Designing a nanobody against a CBS domain-containing protein

A lone arginine stands out at this site, the only basic side chain on a stretch of helices and loops that also carries glutamates, aspartates and hydrophobic residues. The target is a CBS domain-containing protein from Microcoleaceae, possibly just one domain of it, and the binder is a nanobody. All structures and binding outcomes here are computed estimates that no experiment has tested.

Target sequence: MSTTIYDNQHLLEQAIDLKPPVLPPDTPLKVAIAAMTEASASCVLIAFERQPIGILTERDVVEITASEIPLAGLTISEVMTQQDI

Starting nanobody: QVQLVESGGGLVQAGGSLRLSCAASGRTNSLKAMGWFRQAPGKEREIVGAIYIRPGYIYYADSVRGRVTISRDYAQNTVYLQMNSLKPEDTAVYYCAAAKRFIKPEKLEPSPDAYWGQGTQVTVSS

Structure prediction before any mutation:
């Protein structure tokens, strides 16, 4: 079975460096989850004025969803793991 | 490491009130939840209530709902348990606990992701 050059390049591009999305702190949680999915990333980084201030992981999302926390209106800054200052 | 220090326990008459404090120190930025548990003599440890540190969502056990209030001082990393209308059945050692994960507070167990204080005795006399 042979695969075209385009098909192989497409697969390689999907495997290339899954850098996490970098999002502002006021990003809604729902939007951040979509960004993770689109980028095939396991986390997002939160940055303010080009400074990294936190991280939100897929595991965090699963745990938040399984918790009793109301999800509507949450921003990623409210649920991220903050970087020590 | 995170250290939790409870204070405010003691002897109080039935119908009275008591406020417990739990101060967290150390690497507290990773904490996702803090809460209160109690263990009466001969009984299993049970949750009293908890707060998800961000966004500040609060959970109360049914056995104490309406009689207790959890609040937090964000500047001092301190969580409070205000207990009112105390009954002799509330006599127990009260423990503060904290977790690095969004775990339902009643599922907390001793683990690398959970921290426990030494406990403070609350005794309610008739």
């Amino acid at each position: 079975m042979s695969t075209t050059i385009y098909d192989n390049q497409h697969l390689l591009e999907q495997a290339i460096d899954l850098k996490p999305p970098v999002l502002p702190p006021d990003t809604p949680l729902k939007v951040a989850i979509a960004a993770m999915t689109e980028a095939s990333a396991s986390c997002v980084l939160i940055a303010f004025e080009r400074q990294p201030i936190g991280i939100l992981t897929e595991r965090d999302v699963v745990e938040i969803t399984a918790s009793e926390i109301p999800l509507a209106g949450l921003t990623i800054s409210e649920v991220m793991t903050q970087q020590d200052i | 490491q995170v250290q939790l220090v409870e204070s405010g326990g003691g002897l109080v008459q039935a119908g009275g009130s008591l406020r417990l404090s739990c101060a967290a120190s150390g690497r507290t930025n990773s904490l996702k939840a803090m809460g209160w548990f109690r263990q009466a003599p001969g009984k299993e440890r049970e949750i009293v209530g908890a707060i998800y540190i961000r966004p500040g969502y609060i959970y109360y056990a049914d056995s104490v709902r309406g009689r207790v209030t959890i609040s937090r001082d964000y500047a001092q990393n301190t969580v409070y348990l205000q207990m009112n209308s105390l009954k002799p059945e509330d006599t127990a050692v009260y423990y503060c606990a904290a977790a690095k994960r969004f775990i339902k507070p009643e599922k907390l167990e001793p683990s690398p992701d959970a921290y426990w204080g030494q406990g403070t005795q609350v005794t309610v006399s008739s």

Numbering runs sequentially along each chain and follows no antibody scheme. Every edit is in the binder, and each variant is built on and compared with the best design so far. At first that is the starting nanobody, which has no reliably modeled position on the target.

1. With N29G/P55I, would the binder be expected to hold the target more firmly than the starting nanobody does? Result: Yes, more firmly, and both edits are carried forward. A defined pose appears. Gly29 in CDR1 hydrogen bonds backbone to backbone with the target's Gln82, and its backbone also bonds to Asp84. Ile55 in CDR2 rests against the target's Ile69, Leu74, Glu78 and Val79, a mostly hydrophobic patch that should suit a branched hydrocarbon. Arriving together, the edits cannot be credited separately.

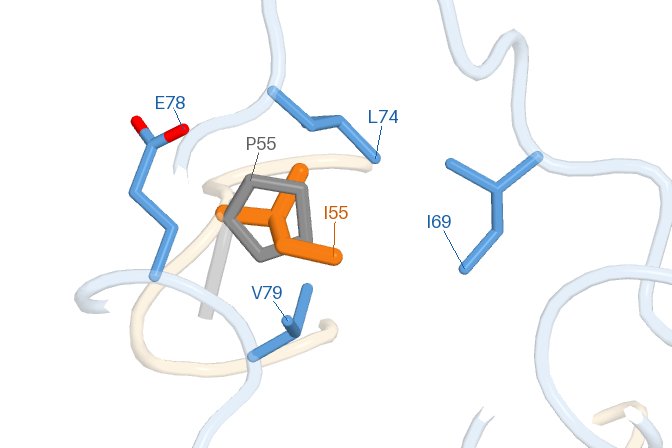
P55I beside the target's Ile69, Leu74, Glu78 and Val79, with the old side chain gray, the new one orange and target residues blue. Dashes in these pictures mark polar contacts in a single prediction; the text goes by what most predictions agree on, which may be fewer bonds.

2. Does the G29L variant lose or gain predicted affinity? Result: Neither, to any clear degree, so Gly29 stays. Leu29 gives up the backbone bond with the target's Gln82 but keeps the one to Asp84 and leans against that residue. The binder's Ser30 also bonds to Asp84, while its Lys32 loses a salt bridge with target Asp60 and its Phe102 a backbone bond to target Glu63. Gains and losses may roughly cancel.

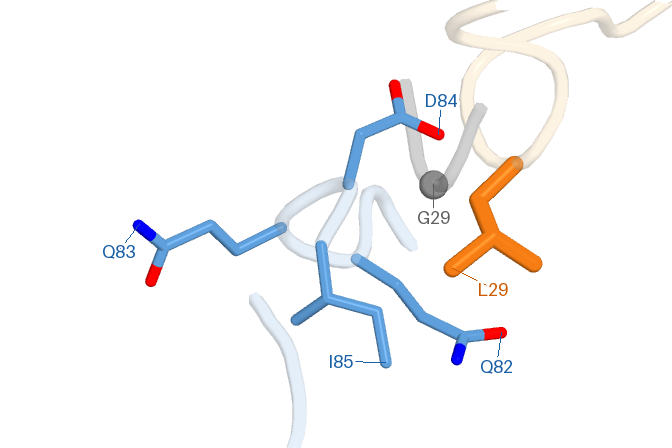
G29L beside the target's Gln82, Gln83, Asp84 and Ile85.

3. Is the F102P/K104R variant predicted to bind less or more avidly? Result: Far less avidly, and it is dropped. In CDR3, Phe102 lay against the target's Glu63, Ile64 and Val79, with a backbone bond to Glu63, while Lys104 met Ser67 and formed a salt bridge with Glu68. The variant has no dependable pose. Proline lacks both an aromatic ring and a backbone NH, making it the likelier cause, but neither edit is tested alone.

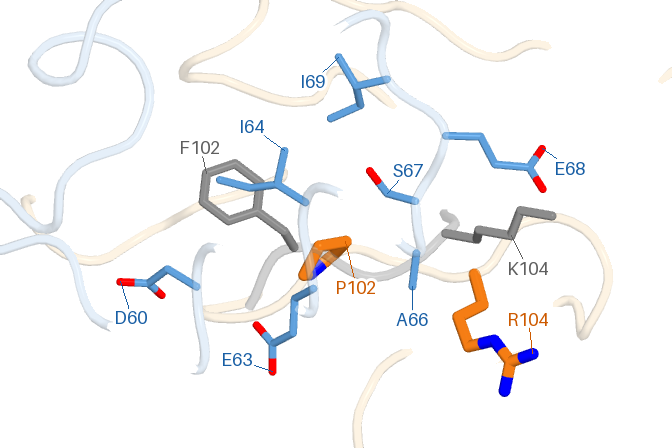
F102P/K104R laid onto the earlier design's pose, near the target's Glu63, Ile64, Ser67 and Glu68.

4. Does I55T leave modeled binding intact? Result: Yes, essentially untouched, and Ile55 is retained. The smaller, more polar threonine still meets the target's Leu74 and Glu78 but no longer reaches Ile69 or Val79. Meanwhile the binder's Phe102 settles against target Ile69, and its Tyr52 against target Ser67, which may make up for the loss in this design.

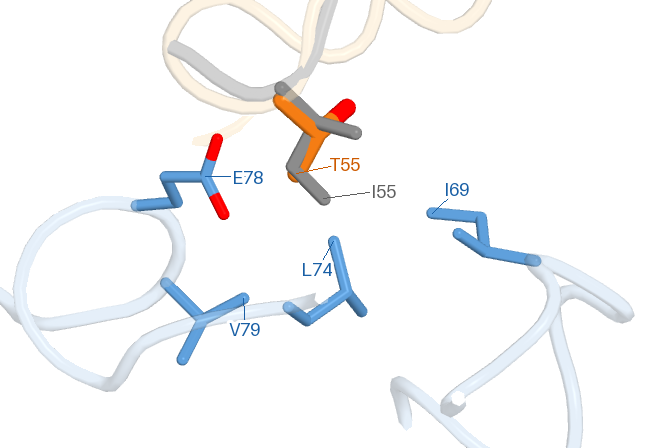
I55T beside the target's Ile69, Leu74, Glu78 and Val79.

5. Would Y57R give the binder a firmer predicted hold? Result: Yes, much firmer, and this becomes the best design so far. Tyr57 in CDR2 only grazes the target's Pro70, whereas Arg57 lies against it. The long, flexible side chain may fit this loop better, and positive charge could suit the acidic surface, although no new salt bridge appears.

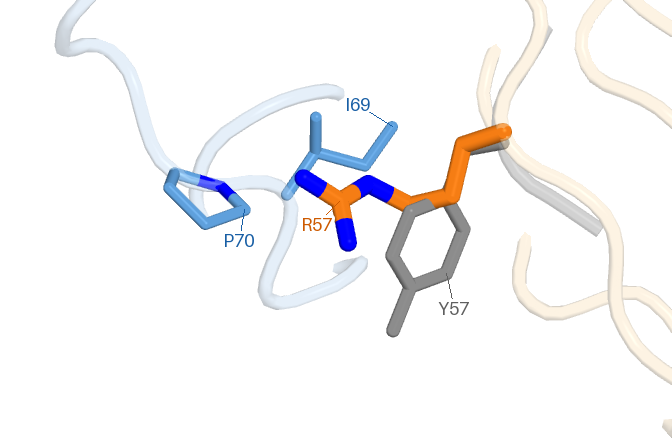
Y57R beside the target's Ile69 and Pro70.

6. Is affinity expected to fall or rise with I58T? Result: It stays about level, and the edit is not kept. Neither side chain at this CDR2 position makes lasting contact with the target. The binder's Arg54 loses its bond to the backbone of target Met80, and its Ile55 slips off target Glu78, at no evident overall cost.

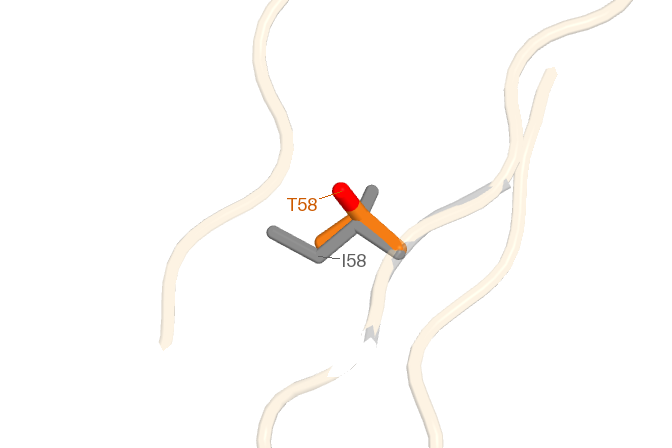
I58T, with the old binder laid onto the new pose and no target residue close enough to draw.

7. Does the Y52H variant bind less or more avidly in the model? Result: Much less avidly, so Tyr52 stays. Both rings sit against the target's Ile69 from this CDR2 position, so the contacts do not explain the drop. Possibly the smaller, more polar histidine covers that hydrophobic side chain less well.

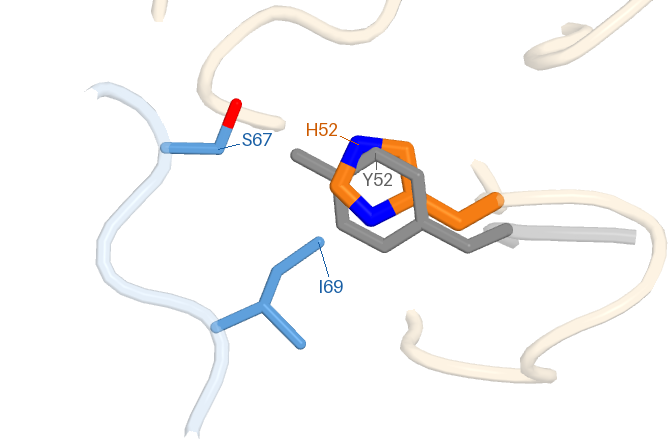
Y52H beside the target's Ser67 and Ile69.

8. Does predicted binding survive G29S/R101S? Result: No, it is heavily impaired, and the variant is set aside. Ser29 hydrogen bonds to the target's Asp84, but glycine's backbone bonds to Gln82 and Asp84 are gone. In CDR3, Arg101 lay along target Glu63 and formed a salt bridge with it, despite the like charge of target Arg59 nearby. Ser101 scarcely reaches Glu63. The binder's Arg54 also releases target Met80, though its Phe102 gains contact with target Ile69. Either edit could be responsible.

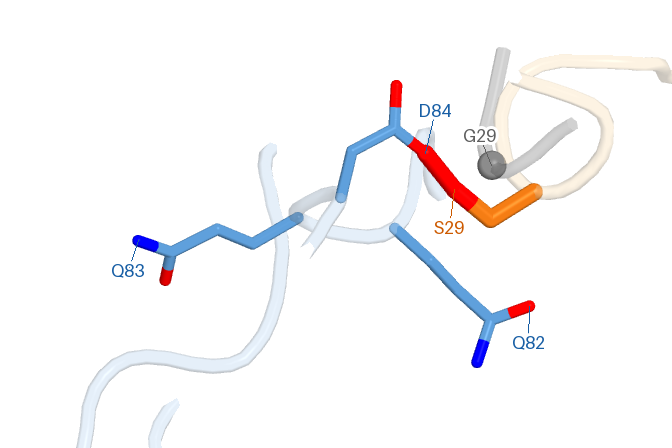
G29S, from the G29S/R101S variant, beside the target's Gln82, Gln83 and Asp84.

9. With G29S/I103V, would the modeled grip be firmer? Result: No, far weaker, and neither edit is kept. Ser29 again trades glycine's backbone bonds for a hydrogen bond to the target's Asp84. In CDR3, Val103 makes a backbone bond to target Ser67, which Ile103 only brushed, and Phe102 picks up target Ile69. However, the binder loses its links from Arg54 to Met80, Ile55 to Glu78 and the Phe102 backbone to Glu63. Suspicion falls on serine, common to both variants, but it is not isolated.

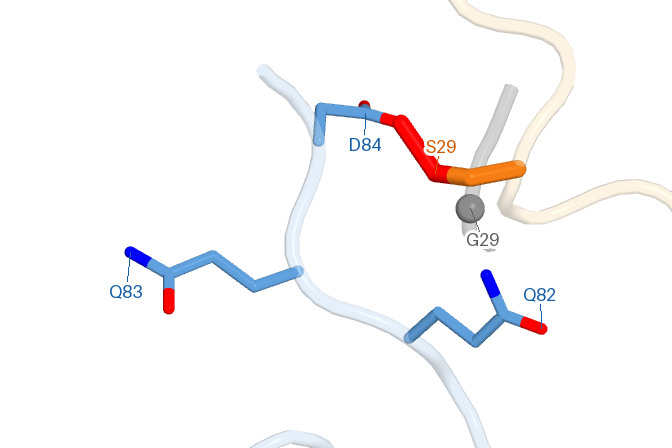
G29S, from the G29S/I103V variant, beside the target's Gln82, Gln83 and Asp84.

10. Does G29Y/R57K cost or add computed affinity? Result: It costs a great deal, and the best design so far is unchanged. Lys57 keeps both arginine's charge and its contact with the target's Pro70. Tyr29 rests on target Asp84 and hydrogen bonds to it, but glycine's backbone bonds vanish, as does the bond from the binder's Arg54 to target Met80. The visible disruption points toward position 29 without clearing the lysine.

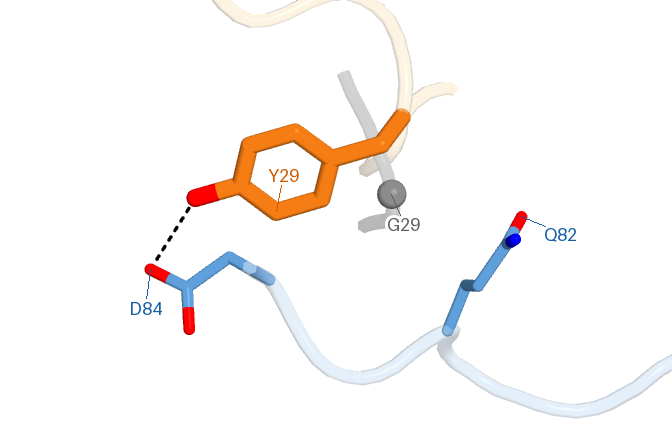
G29Y, from the G29Y/R57K variant, beside the target's Gln82 and Asp84.

11. Should we expect the S30A variant to bind less or more avidly? Result: About equally avidly, so Ser30 remains. This CDR1 serine only skims the target's Thr81, and alanine is similarly light against Thr81 and Gln82. The hydroxyl seems to contribute little here.

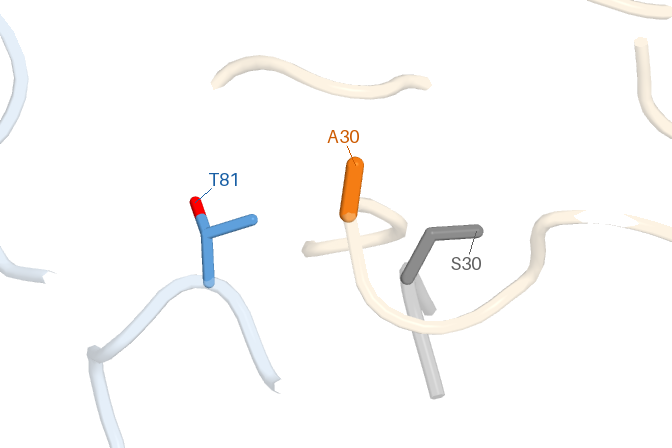
S30A beside the target's Thr81.

12. Is binding preserved in the model of F102H? Result: No, it is impaired, and Phe102 stays. Histidine still meets the target's Glu63, Ile64 and Val79, adds contact with Asp60 and bonds to the Val79 backbone. But the backbone bond to target Ser67 goes, along with the salt bridges from binder Lys32 to target Asp60 and binder Arg101 to target Glu63. A polar ring probably suits the hydrophobic Ile64 and Val79 less well, even with a new hydrogen bond.

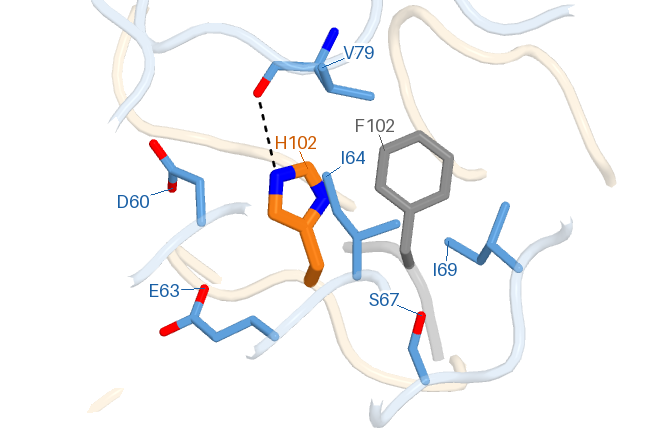
F102H among the target's Asp60, Glu63, Ile64, Ser67, Ile69 and Val79.

13. Would G29A be predicted to tighten the binder's hold? Result: No, it loosens it, and is not adopted. Alanine touches the target's Gln82 and Asp84 and keeps the backbone bond to Asp84, but loses the one with Gln82. Bonds from binder Arg54 to target Met80 and from the Phe102 backbone to target Glu63 also disappear. Even a methyl group seems to disturb the backbone pairing, and here nothing evidently offsets that as it may have with leucine.

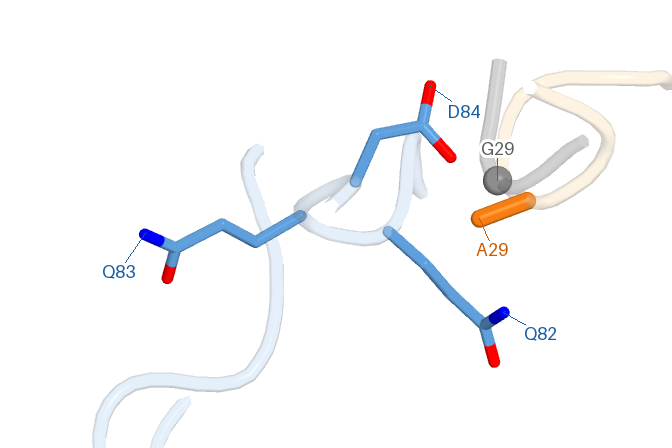
G29A beside the target's Gln82, Gln83 and Asp84.

14. Does the G29I/R54D variant lose or gain affinity in the prediction? Result: It loses heavily and is discarded. Arg54 in CDR2 lay against the target's Glu78 and bonded to the backbones of Ser77 and Met80. Aspartate is too short to copy this and would put negative charge near Glu78, while isoleucine probably hinders the backbone pairing at position 29. No reliable pose remains, and the blame cannot be divided.

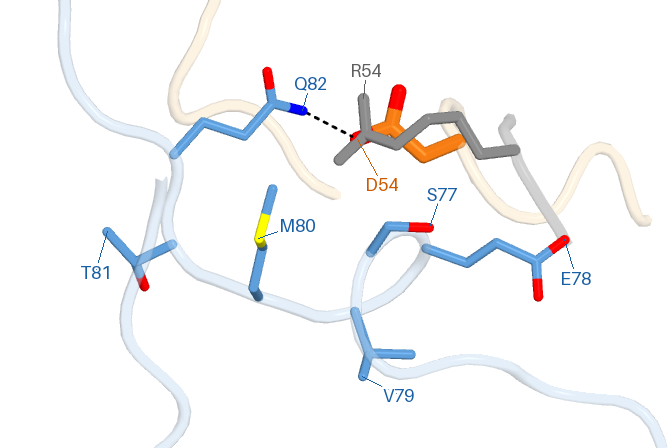
R54D, from the G29I/R54D variant, near the target's Ser77, Glu78, Met80 and Gln82.

15. Is the A99S/R101H variant modeled as binding less or more avidly? Result: More avidly, and both CDR3 edits are carried forward. His101 stays against the target's Glu63, with a hydrogen bond replacing the salt bridge. Being largely uncharged, it may escape the repulsion from target Arg59 that arginine faced. Position 99 has no persistent target contact as alanine or serine, but it could influence the loop's shape, so histidine cannot take sole credit.

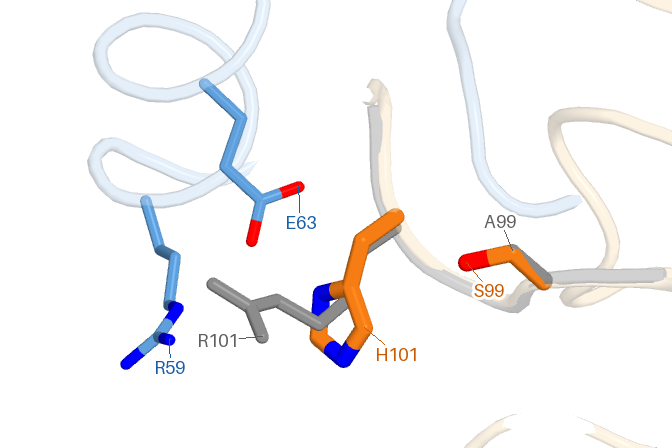
A99S/R101H with the target's Arg59 and Glu63.

16. Does G29D leave the expected binding intact? Result: No, it impairs it severely, and glycine stays. The backbone bonds to the target's Gln82 and Asp84 are both lost, and the new carboxylate sits close to that of Asp84. Charge repulsion plausibly compounds the loss.

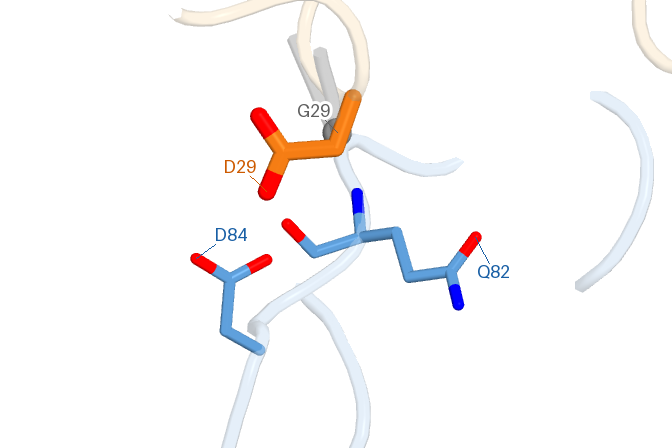
G29D beside the target's Gln82 and Asp84.

17. With P105L, would the binder hold on more firmly in the model? Result: Yes, more firmly, making this the best design so far. Neither residue at this CDR3 position keeps in touch with the target. Elsewhere, the binder's Thr28 and Ile103 gain backbone bonds to target Asp84 and Ser67 respectively, and its Arg57 regains contact with target Pro70. The effect is probably indirect: removing proline's constraint may let the loop seat better.

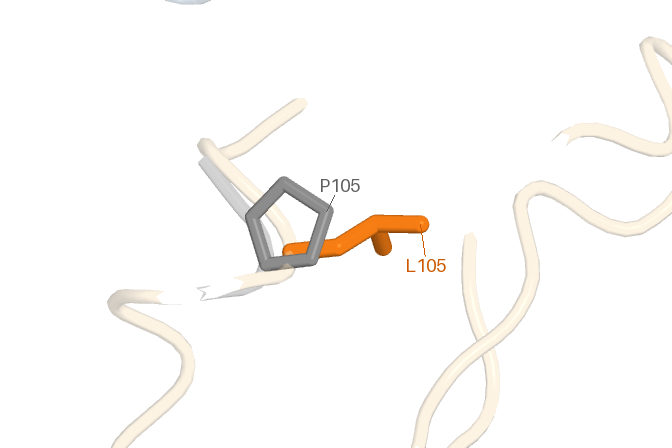
P105L, with no target residue close enough to draw.

18. Made on this newer design, does I55T lower or raise predicted affinity? Result: It lowers it sharply, so Ile55 stays. Isoleucine nestles against the target's Ile69, Leu74 and Val79, while threonine only grazes Leu74 and Glu78. The binder also loses its links from Thr28 to Asp84, Arg57 to Pro70 and the Phe102 backbone to Ser67. The same edit was neutral in variant 4, where neighbors gained contacts. None does so here, suggesting that its cost depends on the surrounding design.

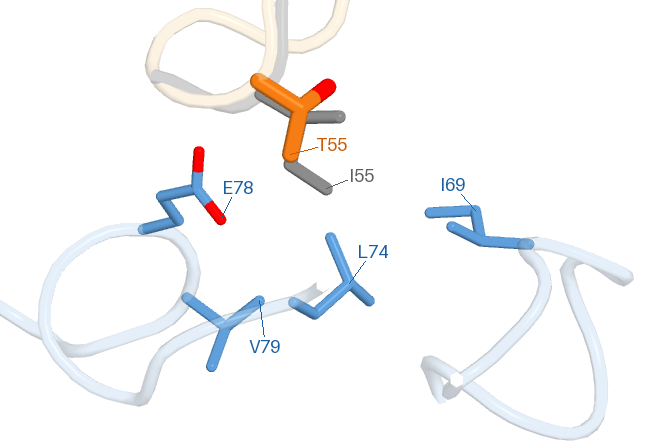
I55T in the newer design, beside the target's Ile69, Leu74, Glu78 and Val79.

19. On that same design, is G29A predicted to make binding less or more avid? Result: Less avid, and the edit is rejected. Alanine touches the target's Gln82 and Asp84 but makes neither of glycine's backbone bonds, and the binder's Thr28 loses its bond to Asp84 too. As in variant 13, light side-chain contact seems a poor substitute.

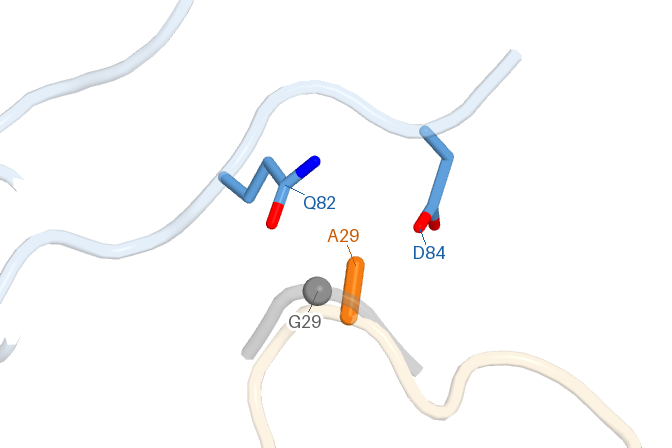
G29A in the newer design, beside the target's Gln82 and Asp84.

The best design overall is variant 17, carrying N29G/P55I/Y57R/A99S/R101H/P105L. It has a confidently modeled interface and is predicted to bind far better than the starting nanobody.

Final sequence: QVQLVESGGGLVQAGGSLRLSCAASGRTGSLKAMGWFRQAPGKEREIVGAIYIRIGRIYYADSVRGRVTISRDYAQNTVYLQMNSLKPEDTAVYYCAASKHFIKLEKLEPSPDAYWGQGTQVTVSS

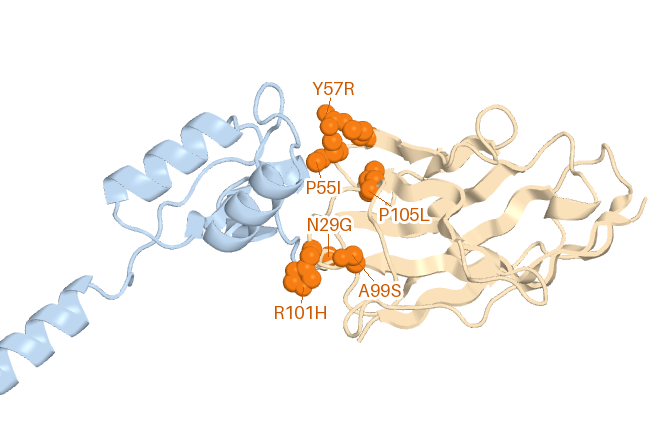
The whole final complex, target pale blue and binder pale orange, with side chains that differ from the start as orange spheres.

What does this target want from a binder? At its Gln82 and Asp84, the predictions favor backbone hydrogen bonds from CDR1, made by Gly29 with help from Thr28. No replacement for that glycine improves predicted binding, and only leucine, in an early design, matches it. At the hydrophobic surface formed by the target's Ile64, Ile69, Leu74 and Val79, they favor Ile55 and the large aromatic rings of Tyr52 and Phe102.

Around the edges, the models favor binder Arg57 against target Pro70. They retain Arg54 by target Glu78 and Gln82, and Lys104 paired with target Glu68, though neither is tested alone. His101, introduced with Ser99, bonds to target Glu63 without placing a full positive charge beside Arg59. Leucine is preferred to proline at 105, perhaps helping the CDR3 backbone bond to target Ser67, while the modest edits at 30 and 58 matter little.

The predictions argue against negative charge facing the target's Asp84, histidine in place of the aromatics at 52 and 102, and threonine at 55 in the refined design. Proline at 102 and aspartate at 54 also look risky, although each appears only alongside another edit.